# Mutating a minibinder against a bacterial CinA C-terminal domain-containing protein

The target was a bacterial CinA C-terminal domain-containing protein.

Target sequence: MAVKQDMETIEVIIGRLLRKRGWRLSIAESCTGGLIGHRITNVPGSSDYFDGGVITYSNDAKRELLKVPEETIATFGSVSHQTAVAMADGIRKLRGVEIGIGVTGIAGPAGGTAAKPVGLVYVALSSPVRVECKEFRFNGDREMIKLQASEAALNMLRRLLEEPVVV

Starting binder sequence: QLSEEERERLRRRGRLRVRRDAGGRFHAVYEINGNDPDFTDILDVMFDEFDRIVEELRRRDRERRQ

Computed backbone of the complex, before any changes:
């Protein structure tokens, strides 16, 4: 009945894992509109490990706030593996934190093409261990796609942090 | 902790496609129904599946090179 209800939220788990490593987190959001930062900051005391972030909704914001190369956006588009990685790397380096998250995608209902449909989302993590990026094809309305993207990003982060700490 | 039977059922409720880019790196496309009440568990199983597929493909590449 209540087994899932008894578990800590993913946001609380992430906070505990970040404290264990002594790592700080900053985030670069586009299609999620600040939802990831909102969820993280719901945890009391999250300022101990959460640096903050930016919402780079326009291409200019990605270039100016995160130093995403203009060529990356021009060549691959603002919704791409390469742009998500550049966003994650950009926020991590600009803030001097251990982990950067970059999220870009198409929440809809408009803005999709056959090649890049509504629901396409890239989530990148940049960390001392590695840089990784995953491509998702979510369904649902705009609000659901944003929620799914935030959940995917938090789960990618949790899994990275749950890896054994190498001594 | 999920049994292997439960993991297999969850794996089938999403779709994982693996692609190789021009640089030879493996990438996955994860297609998941956002209304699925087990969305998070499906994500985890699909992430594990991608890791397993990539390791197998790298192993086969090593064996073919001699």
């Amino acid at each position: 009945m209540a087994v899932k209800q008894d578990m800590e939220t993913i946001e609380v788990i992430i906070g505990r894992l970040l404290r264990k490593r002594g790592w700080r987190l900053s985030i670069a959001e586009s299609c999620t509109g600040g939802l990831i930062g909102h969820r993280i900051t719901n945890v009391p005391g999250s300022s101990d490990y959460f640096d903050g972030g930016v919402i780079t909704y326009s291409n200019d914001a990605k270039r100016e706030l995160l130093k995403v190369p203009e060529e990356t956006i021009a060549t691959f588009g603002s919704v791409s593996h390469q742009t998500a990685v550049a966003m994650a790397d950009g926020i991590r380096k600009l803030r001097g934190v251990e982990i950067g998250i970059g999220v870009t995608g198409i929440a809809g209902p408009a803005g999709g093409t056959a090649a890049k449909p509504v629901g396409l989302v890239y989530v990148a993590l940049s960390s001392p261990v590695r840089v990784e990026c995953k491509e998702f094809r979510f369904n649902g309305d705009r609000e659901m796609i944003k929620l799914q993207a935030s959940e995917a990003a938090l789960n990618m982060l949790r899994r990275l942090l749950e890896e054994p700490v190498v001594v | 902790q999920l049994s292997e039977e439960e993991r297999e059922r969850l794996r089938r409720r999403g779709r994982l496609r693996v692609r190789r880019d021009a640089g030879g790196r493996f990438h996955a496309v994860y297609e998941i129904n956002g209304n699925d009440p087990d969305f998070t568990d499906i994500l985890d199983v699909m992430f594990d599946e991608f890791d397993r597929i990539v390791e197998e493909l790298r192993r086969r590449d090593r064996e073919r090179r001699q």

All structures, and all verdicts on whether a mutation strengthened, weakened or maintained binding, came from computation rather than experiment.

## Design 1: V29T

V29, on the binder's second strand, rested against the target's E135 and R137. Changing it to threonine was expected to enhance affinity.

T29 kept both contacts and added a hydrogen bond to E135, although binder G34 lost one to target Q148. Threonine has nearly the shape of valine, and its hydroxyl probably suited these charged neighbors better than a methyl group. V29T was carried forward.

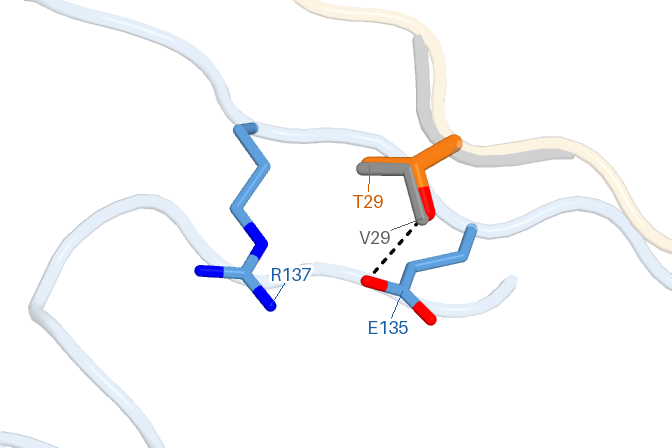
V29T beside target E135 and R137, with the old side chain in gray, the new one in orange and target residues in blue. Here and below, any dashes link polar atoms that lie close in one sampled model; the description keeps to bonds found in a majority of the models.

## Design 2: Q1M

Q1, at the binder's N-terminus, had no lasting contact with the target. With methionine there, the design ranked about level with the best design so far. M1 found no steady partner either, which likely explained the indifference, and glutamine stayed.

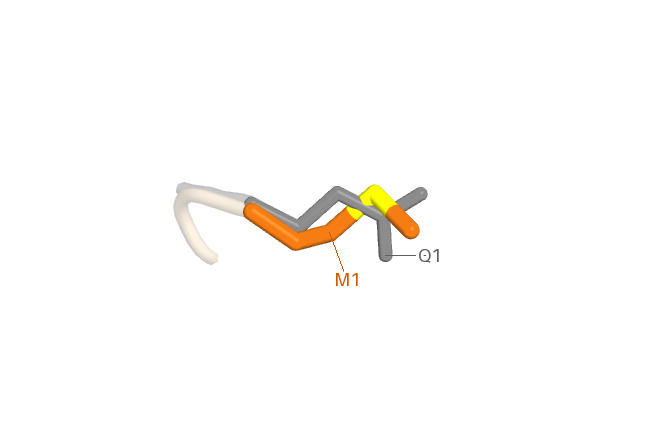
Q1M, with no target residue near enough to draw.

## Design 3: I32L

The backbone of I32, on the binder's second strand, was hydrogen-bonded to that of target R137. Leucine left predicted affinity essentially unchanged.

L32 preserved the pairing and touched target F138, while binder G34 regained its bond to Q148. These additions brought no clear benefit, and the two similar hydrophobic residues seemed interchangeable. The mutation was not kept.

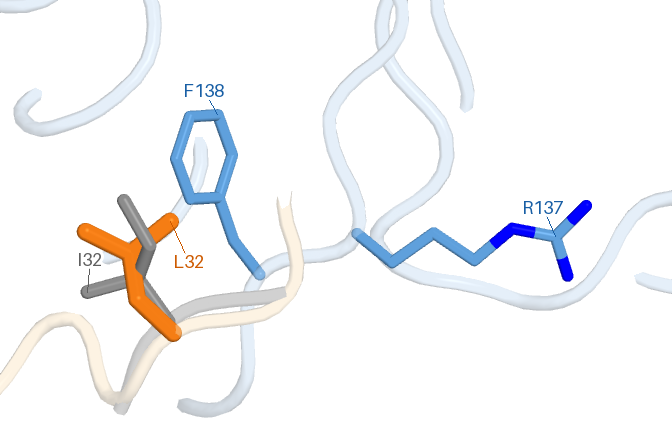
I32L with target R137 and F138.

## Design 4: D51M

D51, in the binder's second helix, formed a salt bridge with target R159. The methionine variant was predicted to bind more weakly.

M51 had no stable contact with the target. Elsewhere, binder N33 met N139 and G34 bonded to Q148, but these gains apparently could not make up for the lost charge pair. Aspartate was retained.

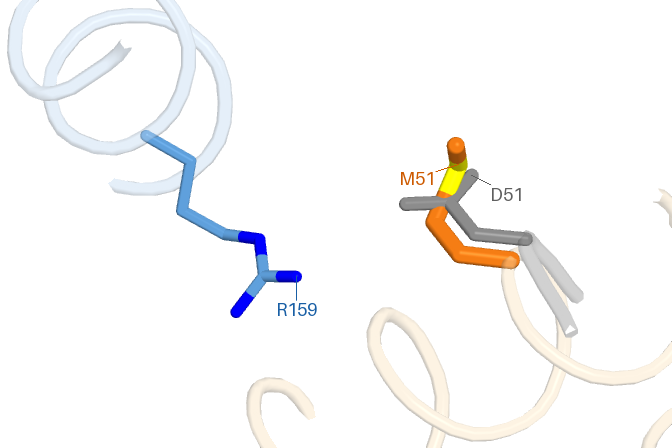
D51M near target R159.

## Design 5: A28G

A28, on the binder's second strand, only grazed target E135. Trimming it to glycine had a positive predicted effect.

G28 grazed E135 in the same way, so the contacts did not explain the gain. Removing the methyl group may have let the strand settle more comfortably. V29T+A28G became the best design so far.

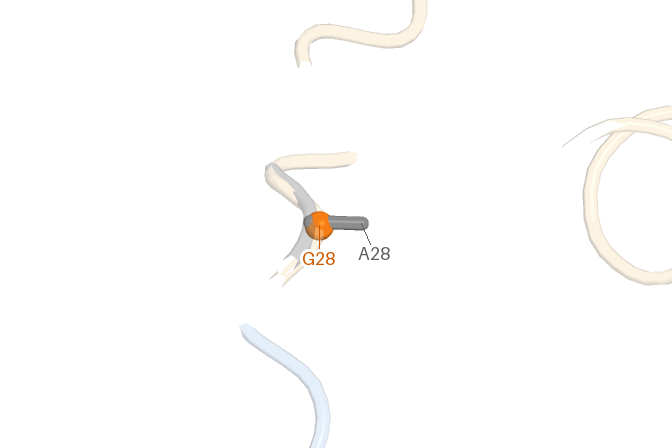
A28G, with no target residue within drawing range.

## Design 6: E31A

E31, further along that binder strand, lay against target R137. Alanine in its place ranked far lower, and the complex could no longer be modelled reliably.

That left no trustworthy contacts to inspect. One plausible reading was that a negative charge helped beside the positive R137, even without a defined salt bridge. E31 stayed.

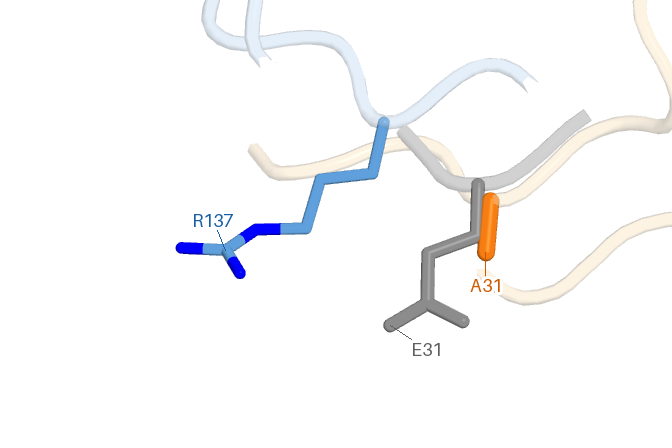
E31A laid onto the earlier design's pose, with target R137.

## Design 7: F39Y

F39, in the binder's second helix, nestled against the target's F138, Q148 and E151. Converting it to tyrosine was expected to reduce affinity sharply.

Y39 held on to E151 alone. Tyrosine differs from phenylalanine by just a hydroxyl, so the site probably lacked either the room or a suitable partner for that group. The mutation was dropped.

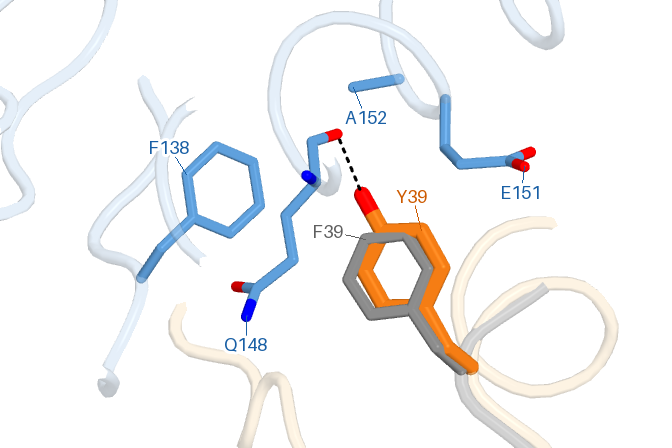
F39Y among target F138, Q148, E151 and A152.

## Design 8: F47Y

Two turns along the same helix, binder F47 covered the target's K134, F136, N155, M156 and R159. A tyrosine at this position was predicted to bind much more weakly.

Y47 nevertheless kept all those contacts and added a hydrogen bond to the backbone of target A152. The contacts alone did not account for the result, but burying a hydroxyl may have cost more than the new bond repaid. Phenylalanine remained.

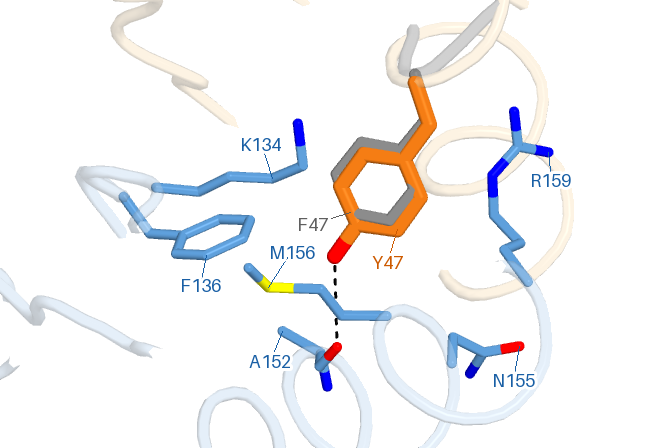
F47Y with target K134, F136, A152, N155, M156 and R159.

## Design 9: L43D

L43 sat between F39 and F47 on the binder's helix, touching the target's F136, A152 and N155. The predicted effect of aspartate was strongly negative.

D43 had no steady contact, and the disruption spread: binder F39 let go of F138 and Q148, and T40 lost its hydrogen bond to E151. Binder I32 gained contact with F138, and salt bridges appeared from binder R19 to E135 and from D51 to K134. These seemed poor compensation for placing a charge against a largely nonpolar patch, and leucine was kept.

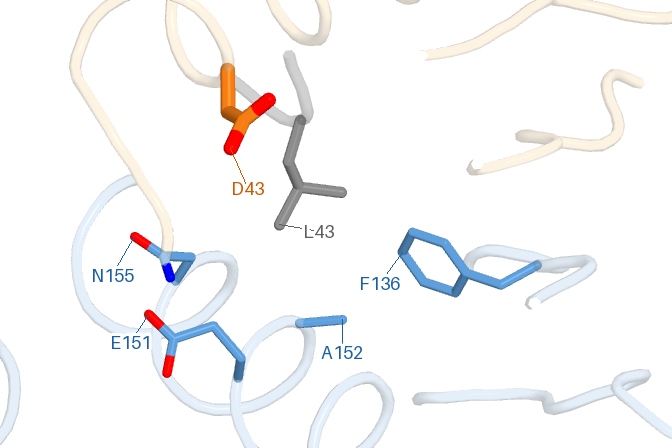
L43D facing target F136, E151, A152 and N155.

## Design 10: I32K

Binder I32, still paired with target R137 through its backbone, was next changed to lysine. This design ranked far below the best design so far.

The binder adopted a different pose, in which K32 merely brushed the target's P128 and V129. Since leucine had been tolerated, the position likely needed a hydrophobic side chain to support the strand pairing. I32K was discarded.

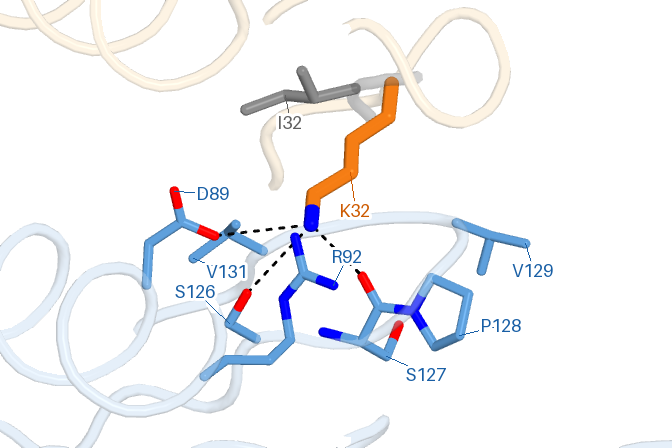
I32K, with the old binder laid onto the new pose, near target residues including P128 and V129.

## Design 11: T40Y

T40, in the binder's second helix, made a hydrogen bond to target E151. Swapping in tyrosine was expected to reduce affinity.

Y40 made only glancing contact with E151 and N155. Both side chains carry a hydroxyl, but tyrosine holds it much farther from the backbone, probably too far out to make the same bond. Threonine stayed.

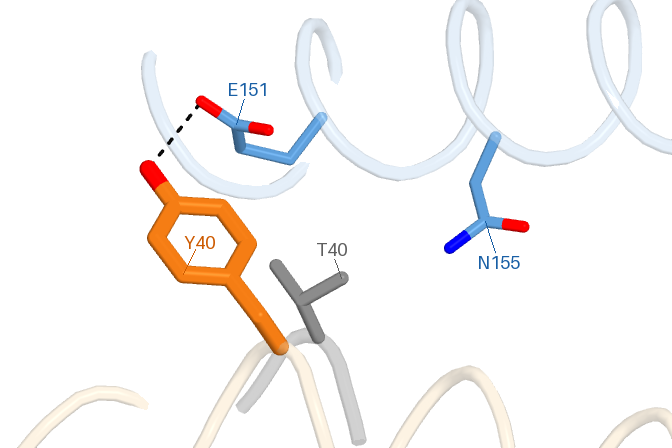
T40Y beside target E151 and N155.

## Design 12: Y30K

Y30 lay in the middle of the binder's second strand. It hydrogen-bonded to target K134, leaned on K134 and F136, and paired through its backbone with E135 and R137. Lysine here had a large negative predicted effect, and no convincing bound arrangement emerged.

The mutation removed a broad aromatic surface and would have put a positive charge near K134, either of which could have been responsible. It was not adopted.

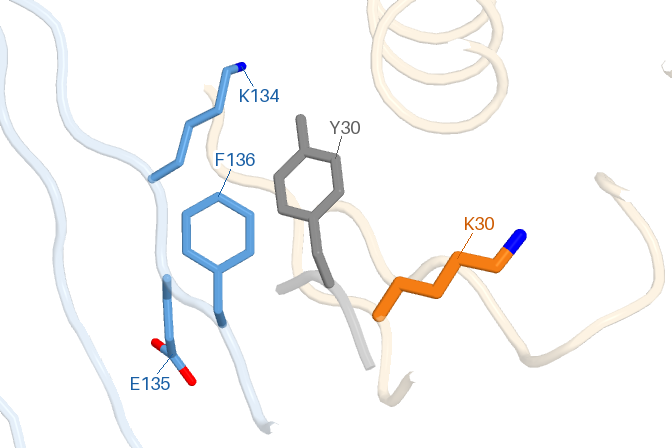
Y30K laid onto the earlier design's pose, with target K134, E135 and F136.

## Design 13: G28K

Binder G28 had only a faint contact with target E135. The lysine variant ranked much lower, and its placement on the target was uncertain.

Any reason was therefore tentative. Glycine had outranked alanine, and lysine fell far behind glycine, suggesting that there was little room for a side chain here. G28 was retained.

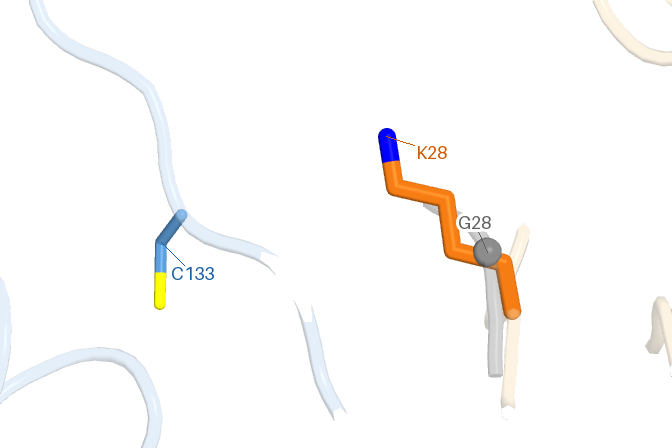
G28K with target C133.

## Design 14: N35T

N35, in the loop after the binder's second strand, lightly touched the target's G140 and M144. Threonine was expected to leave affinity about the same.

T35 skimmed target N139 instead. Trading one marginal contact for another apparently mattered little, and the best design so far was unchanged.

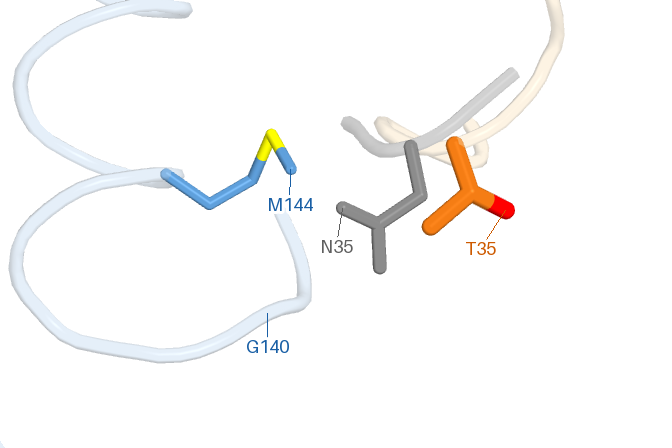
N35T near target G140 and M144.

## Design 15: Y30D

Binder Y30, with its side chain against target K134 and F136 and its backbone paired with E135 and R137, was this time replaced by aspartate. Predicted affinity fell steeply, and the model gave no dependable pose.

Aspartate could in principle have attracted K134. With both charges faring badly, the loss of tyrosine's ring and hydrogen bond looked a better explanation than charge repulsion alone. Y30 remained.

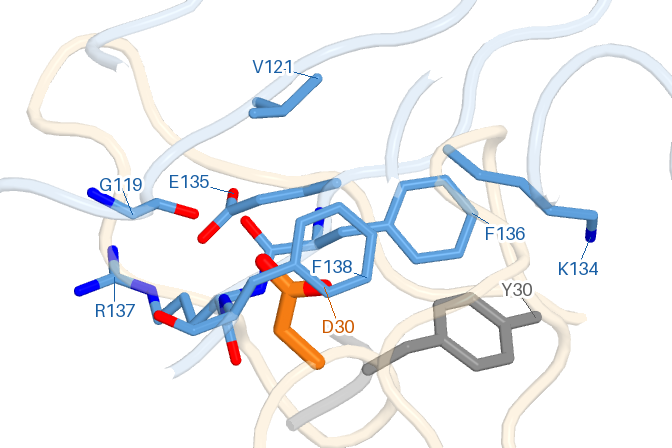
Y30D laid onto the earlier design's pose, with target residues including K134, E135, F136 and R137.

## Design 16: G34A

In the best design so far, the binder's loop residue G34 made a backbone hydrogen bond to target Q148. With alanine, the binder was predicted to bind more tightly.

A34 kept that bond and tucked against M144 and Q148. Its backbone also bonded to that of target N139, as did the backbone of binder I32. The methyl group probably filled a small gap and steadied the loop, extending the strand pairing. G34A was carried forward alongside V29T+A28G.

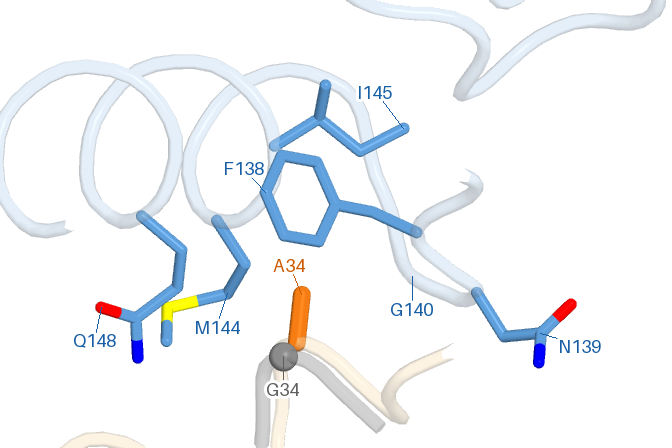
G34A with target F138, N139, G140, M144, I145 and Q148.

## Design 17: E31D

Binder E31, resting against target R137, was shortened to aspartate. The predicted effect was neutral.

D31 still touched R137, and the binder's R17 now sat close to that like-charged residue. Set beside E31A, this suggested that the negative charge mattered more than side-chain length, perhaps because it buffered the two arginines. Glutamate stayed.

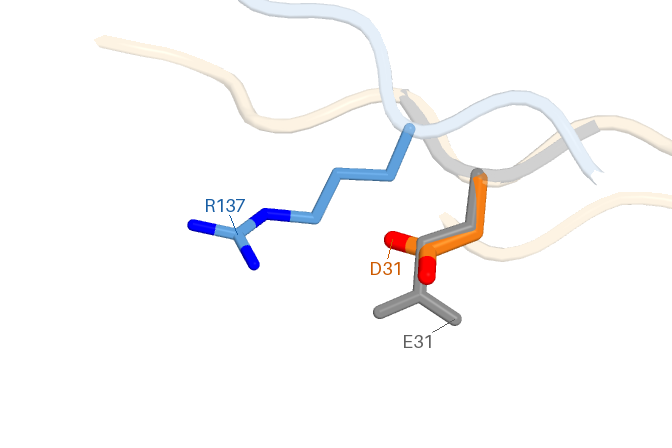
E31D against target R137.

## Design 18: A34I

Binder A34 touched target M144 and Q148 and made backbone hydrogen bonds to N139 and Q148. Enlarging it to isoleucine was expected to reduce affinity greatly.

I34 contacted N139, G140, M144 and Q148, but both of its hydrogen bonds were gone, along with the one between binder I32 and N139. A space that suited a methyl group seemed too tight for a branched side chain, which likely pushed the backbone away. Alanine was kept.

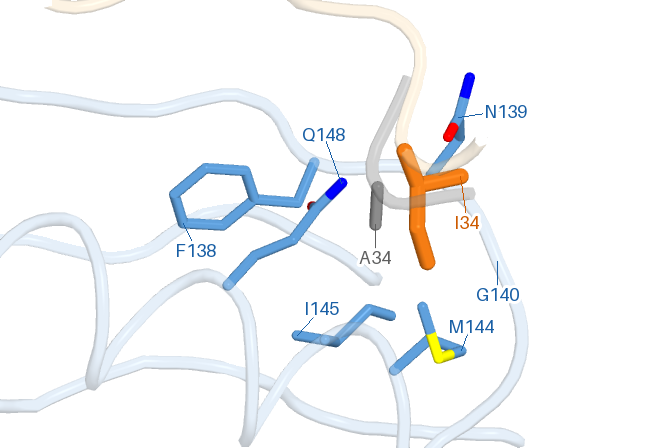
A34I with target F138, N139, G140, M144, I145 and Q148.

## Design 19: F47L

Binder F47, spanning the target's K134, F136, N155, M156 and R159, was changed to leucine. The design ranked about the same as the best design so far.

L47 touched only K134 and R159. Tyrosine had kept the wider footprint yet ranked far lower, so staying nonpolar may have counted for more than coverage here. The mutation was not carried forward.

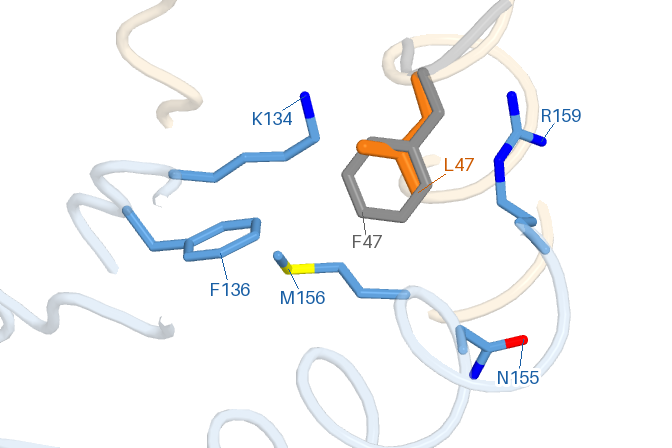
F47L with target K134, F136, N155, M156 and R159.

## The final design

The best design overall was V29T+A28G+G34A. It ranked far higher than the starting binder, and its interface was predicted with confidence.

Final binder sequence: QLSEEERERLRRRGRLRVRRDAGGRFHGTYEINANDPDFTDILDVMFDEFDRIVEELRRRDRERRQ

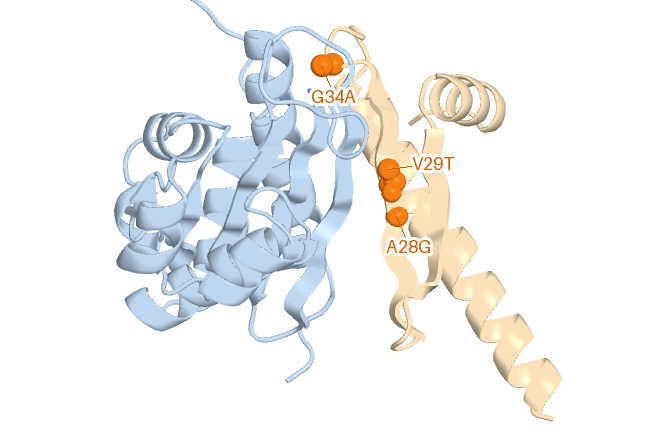
The final complex, with the target in pale blue, the binder in pale orange and the side chains that differ from the start as orange spheres.

## What this target wants from a binder

The predictions favored a binder strand paired with the target's backbone from E135 to N139. Along that strand, they preferred glycine at binder position 28, threonine at 29 to bond with E135, and tyrosine at 30 against K134 and F136. Position 31 accepted either acidic residue beside R137, and 32 accepted isoleucine or leucine. In the following loop, alanine at 34 fitted best against the target's M144 and Q148.

On the binder's helix, the models favored nonpolar side chains facing the target's F136, F138 and neighboring helix: phenylalanine at 39, leucine at 43, and phenylalanine or leucine at 47. Polar contacts bordered this core, with T40 bonding to target E151 and D51 pairing with R159. Binder D44 formed salt bridges with R158 and R159, and D48 with R159, though neither was mutated.

The predictions argued against charges at binder positions 30, 32 and 43, tyrosine at 39, 40 or 47, bulk at 28 or 34, and removing the acid at 31 or 51. Extra contacts did not guarantee a higher rank, and each predicted gain came from a small change in or just beyond the pairing strand.